The target is a DUF721 domain-containing protein from a Verrucomicrobiota bacterium.

Target sequence: MAYENGVDWRPLAPEARGRFRTFPDAVRAAFKELYREQNPFFAQIVDRWGELFPQLRARPLRFEDGVLYLAVRNAPTAFGVRPKLAGVRRVLSALPGAPADIKVKLEICAC

Starting minibinder sequence: SEDELLEEVEMVADASSASQLLRLARTLREAYVEIAAAQLDGEQLRSDARTFRKVMAILERGIARKEEEERRAAQ

Folding the sequences together gives this model.
Amino acid sequence: MAYENGVDWRPLAPEARGRFRTFPDAVRAAFKELYREQNPFFAQIVDRWGELFPQLRARPLRFEDGVLYLAVRNAPTAFGVRPKLAGVRRVLSALPGAPADIKVKLEICAC
Amino acid sequence: SEDELLEEVEMVADASSASQLLRLARTLREAYVEIAAAQLDGEQLRSDARTFRKVMAILERGIARKEEEERRAAQ
Repeated sequence: MAYENGVDWRPLAPEARGRFRTFPDAVRAAFKELYREQNPFFAQIVDRWGELFPQLRARPLRFEDGVLYLAVRNAPTAFGVRPKLAGVRRVLSALPGAPADIKVKLEICAC
Repeated sequence: SEDELLEEVEMVADASSASQLLRLARTLREAYVEIAAAQLDGEQLRSDARTFRKVMAILERGIARKEEEERRAAQ
């Protein structure tokens, strides 16, 4: 309990900051996340994507914290791919080096 | 230093797929908008804007190069 001038000066918990003071700091943080995405398991997924999912209208975007993000072109494609995600997760869980509890999510890529 | 940061961005662009670079560019653009909106120091604001432009230029060139490489590899 921190105290000063008759009031309780308990230190406030540090803010859970999702933002950065300078742009270089944001770049460095983003690199750490990207380096995590480039792990051997994700590299295997990218390498073998066409072999594993030749008919799927999606491509691997990144893999972080157990979640594989797939890029789809637009909302109609996302609706066509969404029912297949359980099968994608099952195939990925069987690969060498698969982490436990893989999740798969879709992102629409406007580019 | 800025030069060391930009060199690392070049290496990341070489090592990453087009999709990874597109995600990175979006993340950094969003972060820059937030940082700039909160910044009260004019010199830091100008410095961040300069660095942002240089980083985005490297990423945009990298995206174009990787999309070309991926297109050729598909054939």

All structures here are computed, and every statement about binding is a prediction drawn from them, not a measurement.

What does Ser19Arg, in the binder's second helix, do? The modelled interaction stays about the same. Neither serine nor arginine makes a lasting contact with the target, which probably explains the indifference. The starting design remains the template, the best design so far and the basis for the next variant.

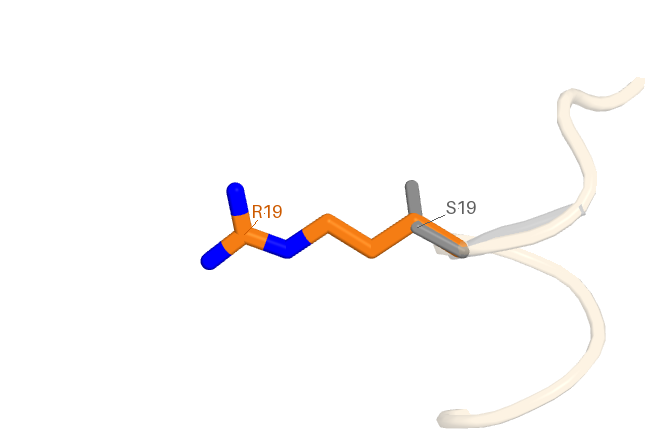
Ser19Arg is shown with the old side chain gray and the new one orange; target residues, blue in these close-ups, are too distant to appear here. Here and below, any dashes link polar atoms that lie close in one sampled model; the description keeps to bonds found in a majority of the models.

How does Val9Thr, in the first helix, fare? The modelled interaction gets stronger, and this variant becomes the template. Threonine has valine's branched shape and rests against target Phe31 as valine does, while adding a hydroxyl group. Elsewhere, binder Gln20 gains a hydrogen bond to target Gln38. That may contribute, since the contact at position 9 does not itself explain the gain.

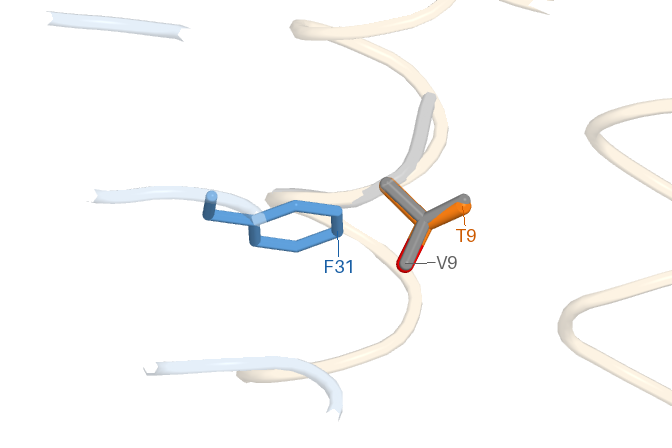
Val9Thr is shown beside target Phe31.

What follows from Ile35Val in the second helix? There is little change in the modelled interaction, so the template keeps isoleucine. Valine is one carbon smaller but still lies against target Phe20 and Thr22, suggesting that the extra carbon is dispensable.

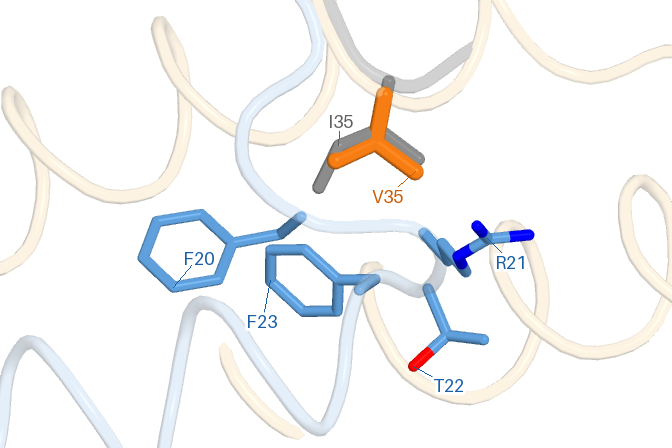
Ile35Val appears with target Phe20, Arg21, Thr22 and Phe23.

What happens when Val12Tyr, Leu24Phe and Gln44Ala are combined, one in each helix? The modelled interaction gets much weaker, and none is kept. In the template, binder Val12 meets target Phe31 and Tyr35, binder Leu24 also meets that Phe31, and binder Gln44 meets target Thr22. The variant cannot be placed reliably on the target. Larger rings may crowd target Phe31, but no single replacement can be blamed.

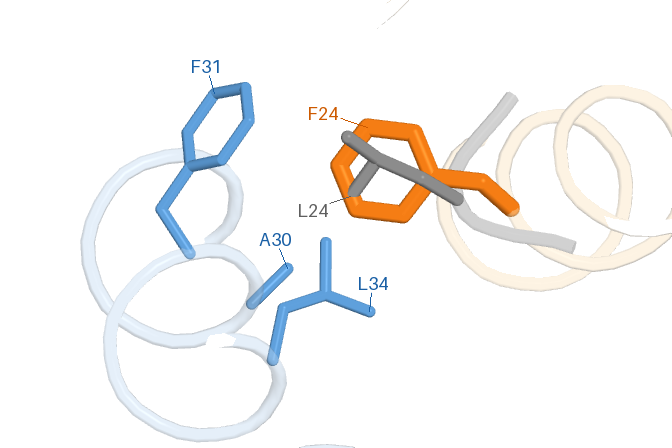
Leu24Phe is shown near target Ala30, Phe31 and Leu34.

How does the design respond to Ile35Lys? Its modelled interaction weakens, and isoleucine stays. Lysine still touches target Phe20 and adds a hydrogen bond to its backbone, but leaves target Thr22. Binder Gln39 also loses its hydrogen bond to the backbone of target Arg21, while binder Asp48 and Val55 lose contact with target Thr22 and Phe23, respectively. A long, charged side chain seems to fit this stretch less well than a branched, nonpolar one.

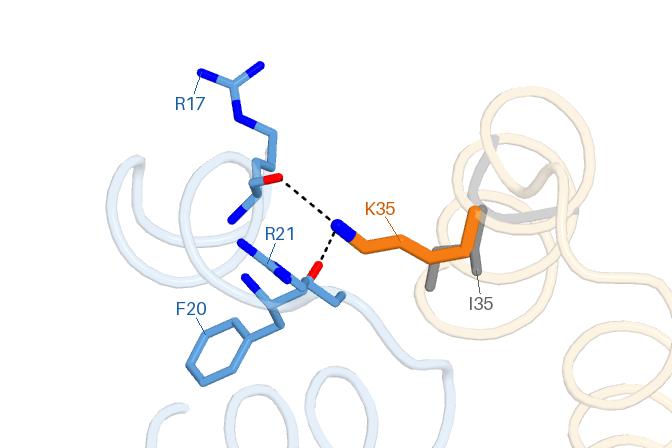
Ile35Lys is drawn with target Arg17, Phe20 and Arg21.

What comes of Leu28Tyr and Glu34Pro in the second helix, together with Phe52Tyr in the third? A much weaker modelled interaction results, leaving the template as it is. Beforehand, binder Leu28 sits against target Phe23 and Val27, binder Phe52 shares that Phe23, and binder Glu34 grazes target Arg19. The variant's placement is too uncertain to assign contacts. Proline can disrupt a helix, and tyrosine hydroxyls are costly to bury, but these possible causes are not separated.

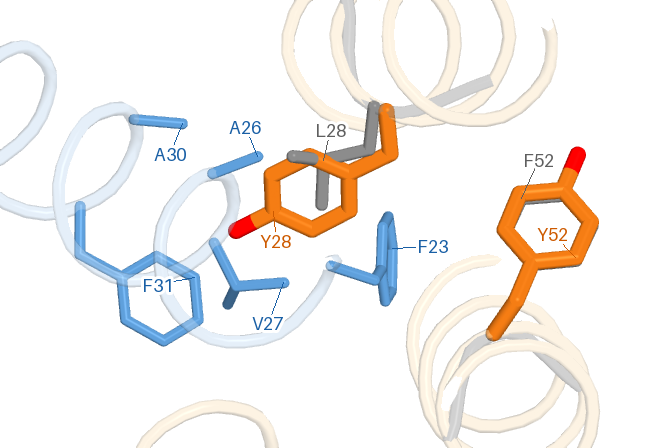
Leu28Tyr and Phe52Tyr are overlaid on the template's pose, near target Phe23, Val27 and Phe31.

Does Leu40Val, in the loop after the second helix, change anything? The modelled interaction is essentially unchanged, and the replacement is not adopted. Neither side chain engages the target consistently, so shortening this one presumably matters little to the interface.

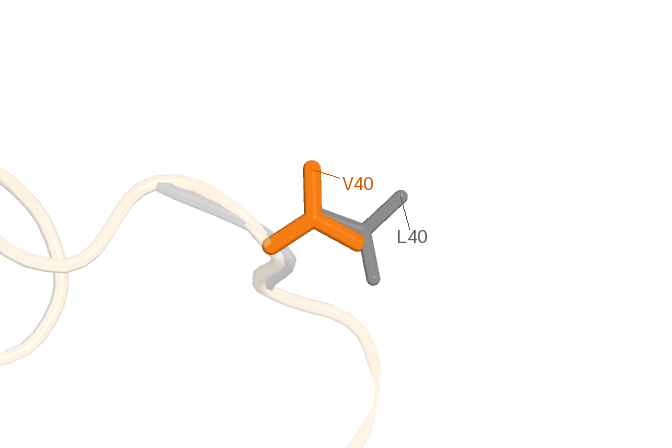
Leu40Val is shown with no target residue near enough to draw.

What is the effect of Phe52Gln in the third helix? The modelled interaction holds about level, and the template keeps phenylalanine. Glutamine leans on target Phe23 just as the ring does, so this contact apparently does not require an aromatic partner.

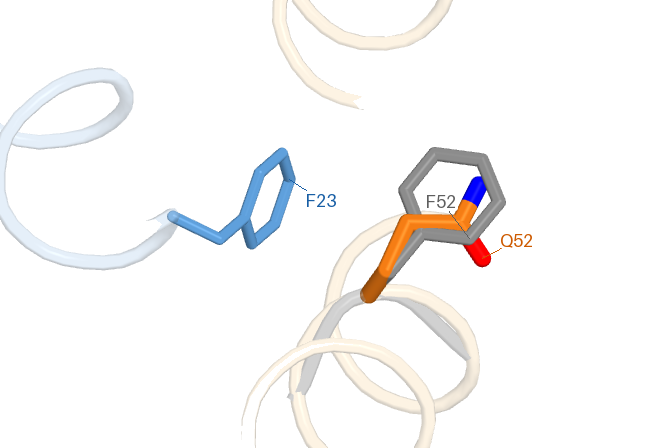
Phe52Gln appears next to target Phe23.

And what of Phe52Val at the same position? The modelled interaction is again comparable to that of the template, which stands. Even the small valine reaches target Phe23. Binder Leu28, Tyr32, Thr51 and Val55 also surround that ring, which may be why position 52 has some freedom.

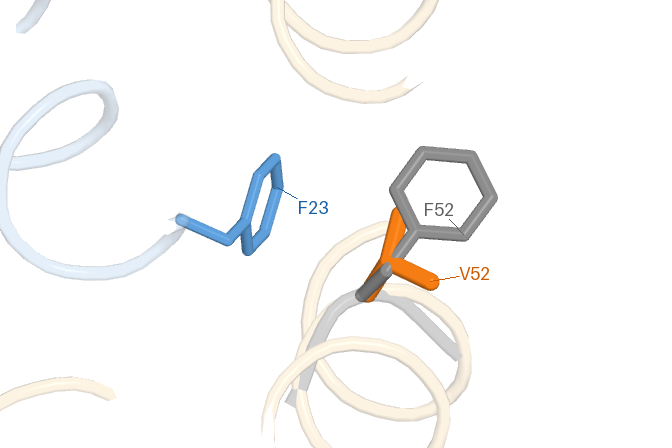
Phe52Val is drawn alongside target Phe23.

Where does Ala31Phe, in the second helix, leave the design? The modelled interaction is about as strong as before, and alanine is retained. Alanine only brushes target Ala26, whereas phenylalanine settles against target Ala13, Arg17, Phe20 and Ala26. Binder Leu5 also reaches target Arg28, and binder Arg23 touches target Leu12 and hydrogen-bonds to the backbone of target Arg10. The contacts do not explain why this broader footprint brings no predicted benefit.

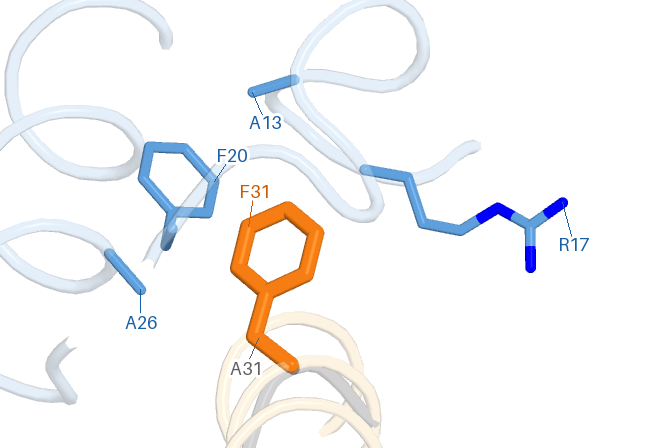
Ala31Phe is shown among target Ala13, Arg17, Phe20 and Ala26.

What does Glu8Leu do in the first helix? It makes the modelled interaction weaker and is dropped. Leucine preserves glutamate's contact with target Phe31 but cannot supply its hydrogen bond to target Tyr35. The binder also shifts: its Leu5 leaves target Pro24 and Val27, and its Thr9 leaves target Phe31. A new salt bridge from binder Glu4 to target Arg28, and contacts from binder Met11 to target Phe31 and Leu34, do not compensate. The hydrogen bond may help hold this helix in position.

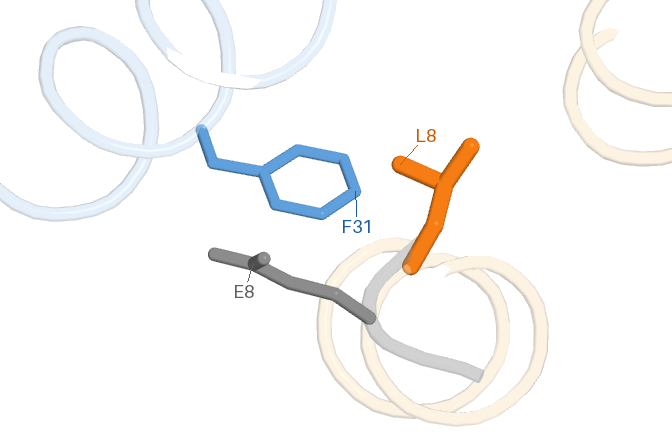
Glu8Leu appears beside target Phe31.

How does Asp14Lys, a charge reversal in the first helix, turn out? The modelled interaction strengthens, giving a new template that carries both Thr9 and Lys14. Aspartate has no stable partner on the target, while lysine lies against target Cys109. Binder Glu7 gains salt bridges to target Arg59 and Arg73, and binder Met11 meets that Arg59, although binder Ser16 loses a hydrogen bond to target Gln38. The gain plausibly comes from the helix engaging this further patch, beyond the lysine's own contact.

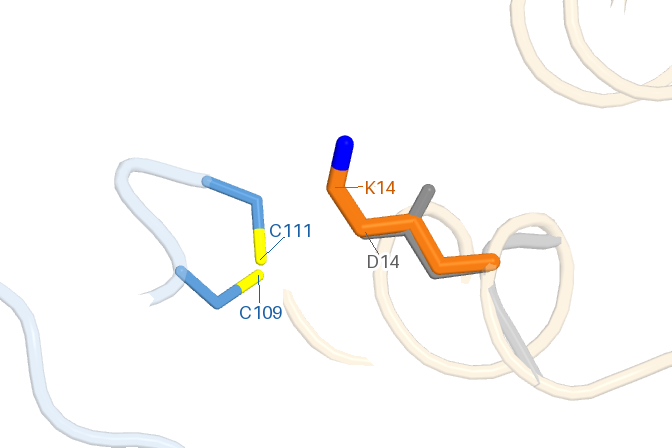
Asp14Lys is shown with target Cys109 and Cys111.

What happens with Ser1Val at the binder's amino terminus? The modelled interaction gets weaker, so serine stays. Both side chains make only glancing contact with target Arg28, and the contacts offer no explanation for the loss.

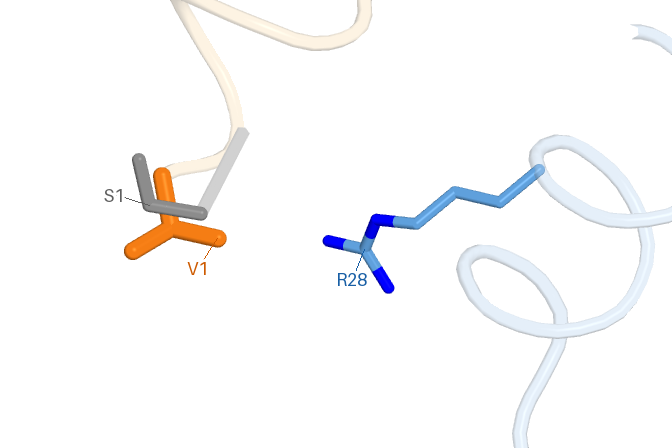
Ser1Val is drawn near target Arg28.

What about Ser16Ala, in the loop after the first helix? This variant has a weaker modelled interaction and does not replace the template. Serine lightly touches target Leu34 and Gln38, while alanine skims only Leu34. Losing the hydroxyl near target Gln38 could matter in this template, but so faint a contact is thin evidence.

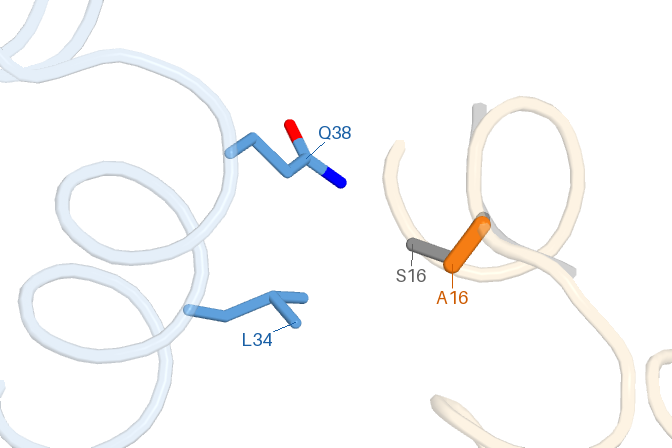
Ser16Ala appears with target Leu34 and Gln38.

How do Glu7Asp and Ala15Leu in the first helix perform alongside Phe52Glu in the third? Together they weaken the modelled interaction, and all are set aside. The shorter Asp7 touches target Cys111 but lacks glutamate's salt bridges to target Arg59 and Arg73. Binder position 15 trades target Leu61 for Arg62, while position 52 stays on target Phe23. Binder Met11 and Lys14 lose target Arg59 and Cys109, respectively. A loosened first helix is a reasonable inference, though no replacement is tested alone.

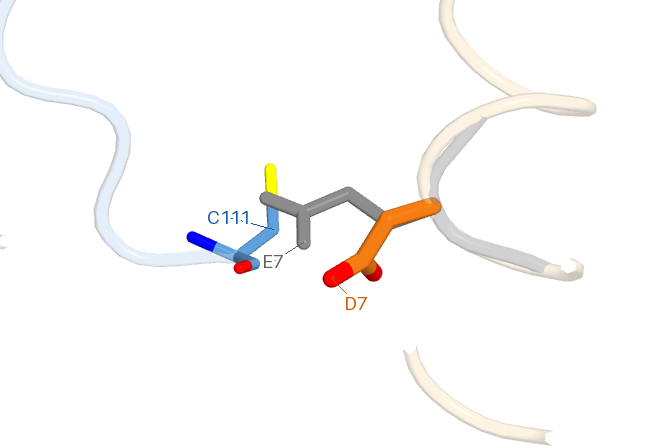
Glu7Asp is shown beside target Cys111.

What does Ile35Leu bring to the second helix? No appreciable change appears in the modelled interaction, and the template is kept. Leucine maintains isoleucine's contacts with target Phe20 and Thr22 and adds target Arg21 and Phe23. As with valine, branched, nonpolar character seems to count for more than exact shape.

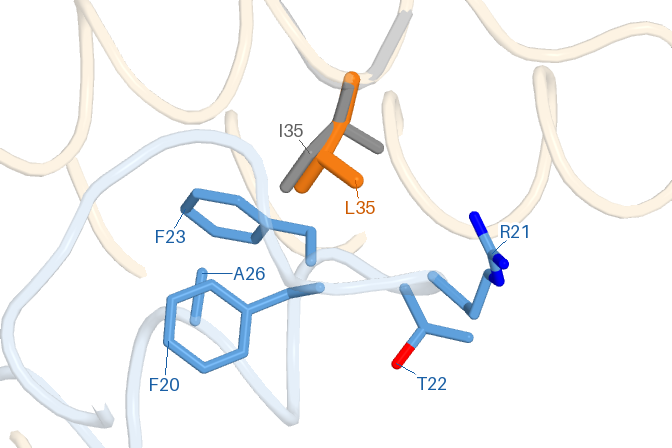
Ile35Leu is drawn with target Phe20, Arg21, Thr22, Phe23 and Ala26.

What results from joining Met11Leu, in the first helix, with Ser16Ala and Ile35Val? The modelled interaction gets much stronger, and all three replacements enter the template. Binder Leu11 keeps methionine's contacts with target Arg59 and Leu61 and adds target Cys111. Binder Ala16 grazes target Leu34 but no longer Gln38, and binder Val35 stays on target Phe20 and Thr22.

Alone, Ser16Ala weakens the modelled interaction, and Ile35Val is neutral on an earlier template. A snugger nonpolar fit at position 11 is therefore a plausible contributor, but Met11Leu is never tested separately, and the gain may depend on the combination.

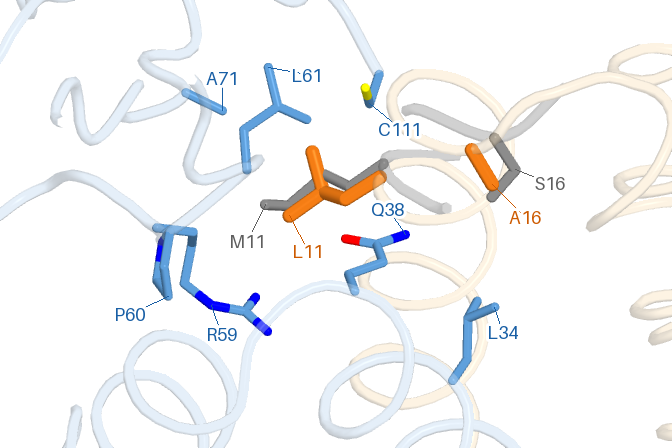
Met11Leu and Ser16Ala are shown with target residues including Leu34, Gln38, Arg59, Leu61 and Cys111.

Does Asp48Asn, in the third helix, make a difference? The modelled interaction remains much the same, and aspartate is kept. Asparagine preserves both the contact with target Phe23 and the hydrogen bond to its backbone, suggesting that the negative charge is unnecessary. Binder positions 44 and 48 lose touch with target Thr22, while binder Leu24 and Val35 gain target Ala30 and Phe23, respectively.

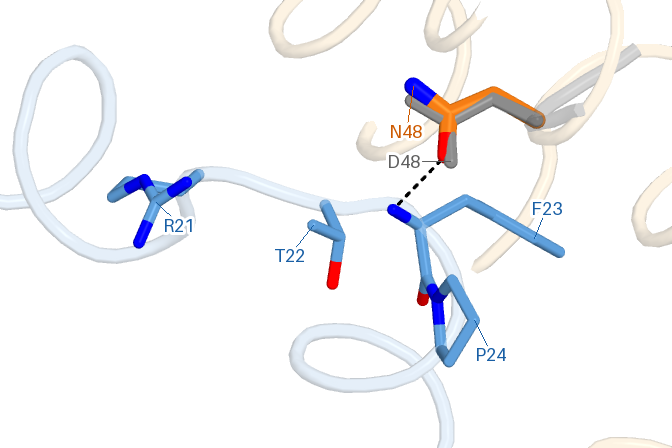
Asp48Asn appears with target Arg21, Thr22, Phe23 and Pro24.

The best design overall carries Val9Thr, Met11Leu, Asp14Lys, Ser16Ala and Ile35Val. Its modelled interaction is much stronger than that of the starting design, and its interface is predicted with confidence.

Final sequence: SEDELLEETELVAKAASASQLLRLARTLREAYVEVAAAQLDGEQLRSDARTFRKVMAILERGIARKEEEERRAAQ

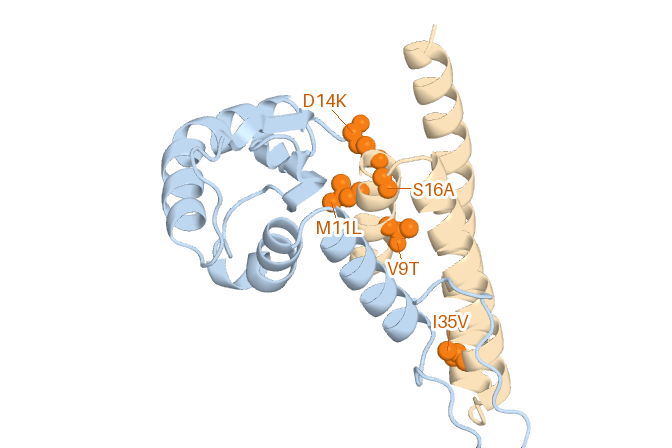
The whole final complex is shown with the target pale blue, the binder pale orange and the side chains that differ from the start as orange spheres.

The predictions favor a binder that covers the nonpolar face of the target helix bearing Phe23, Val27 and Phe31. Binder Leu28, Tyr32, Thr51, Phe52 and Val55 gather around target Phe23, with glutamine or valine also tolerated at position 52. Binder Leu5 covers target Pro24 and Val27, and binder Thr9, Val12 and Leu24 cover target Phe31. Beside target Phe20, binder position 35 suits valine, isoleucine or leucine.

Among polar contacts, they favor binder Glu8 bonding to target Tyr35, and aspartate or asparagine at binder position 48 bonding to the backbone of target Phe23. They also favor a first helix that reaches target Arg59, Leu61, Arg73, Cys109 and Cys111, using an acidic Glu7, a nonpolar Leu11 and a long Lys14.

The predictions disfavor lysine at binder position 35, leucine at 8 and valine at 1, as well as Ser16Ala on its own. They also disfavor the combination that shortens binder Glu7 and, most strongly, those that put larger aromatic rings against the target helix, one of which also places a proline in a binder helix.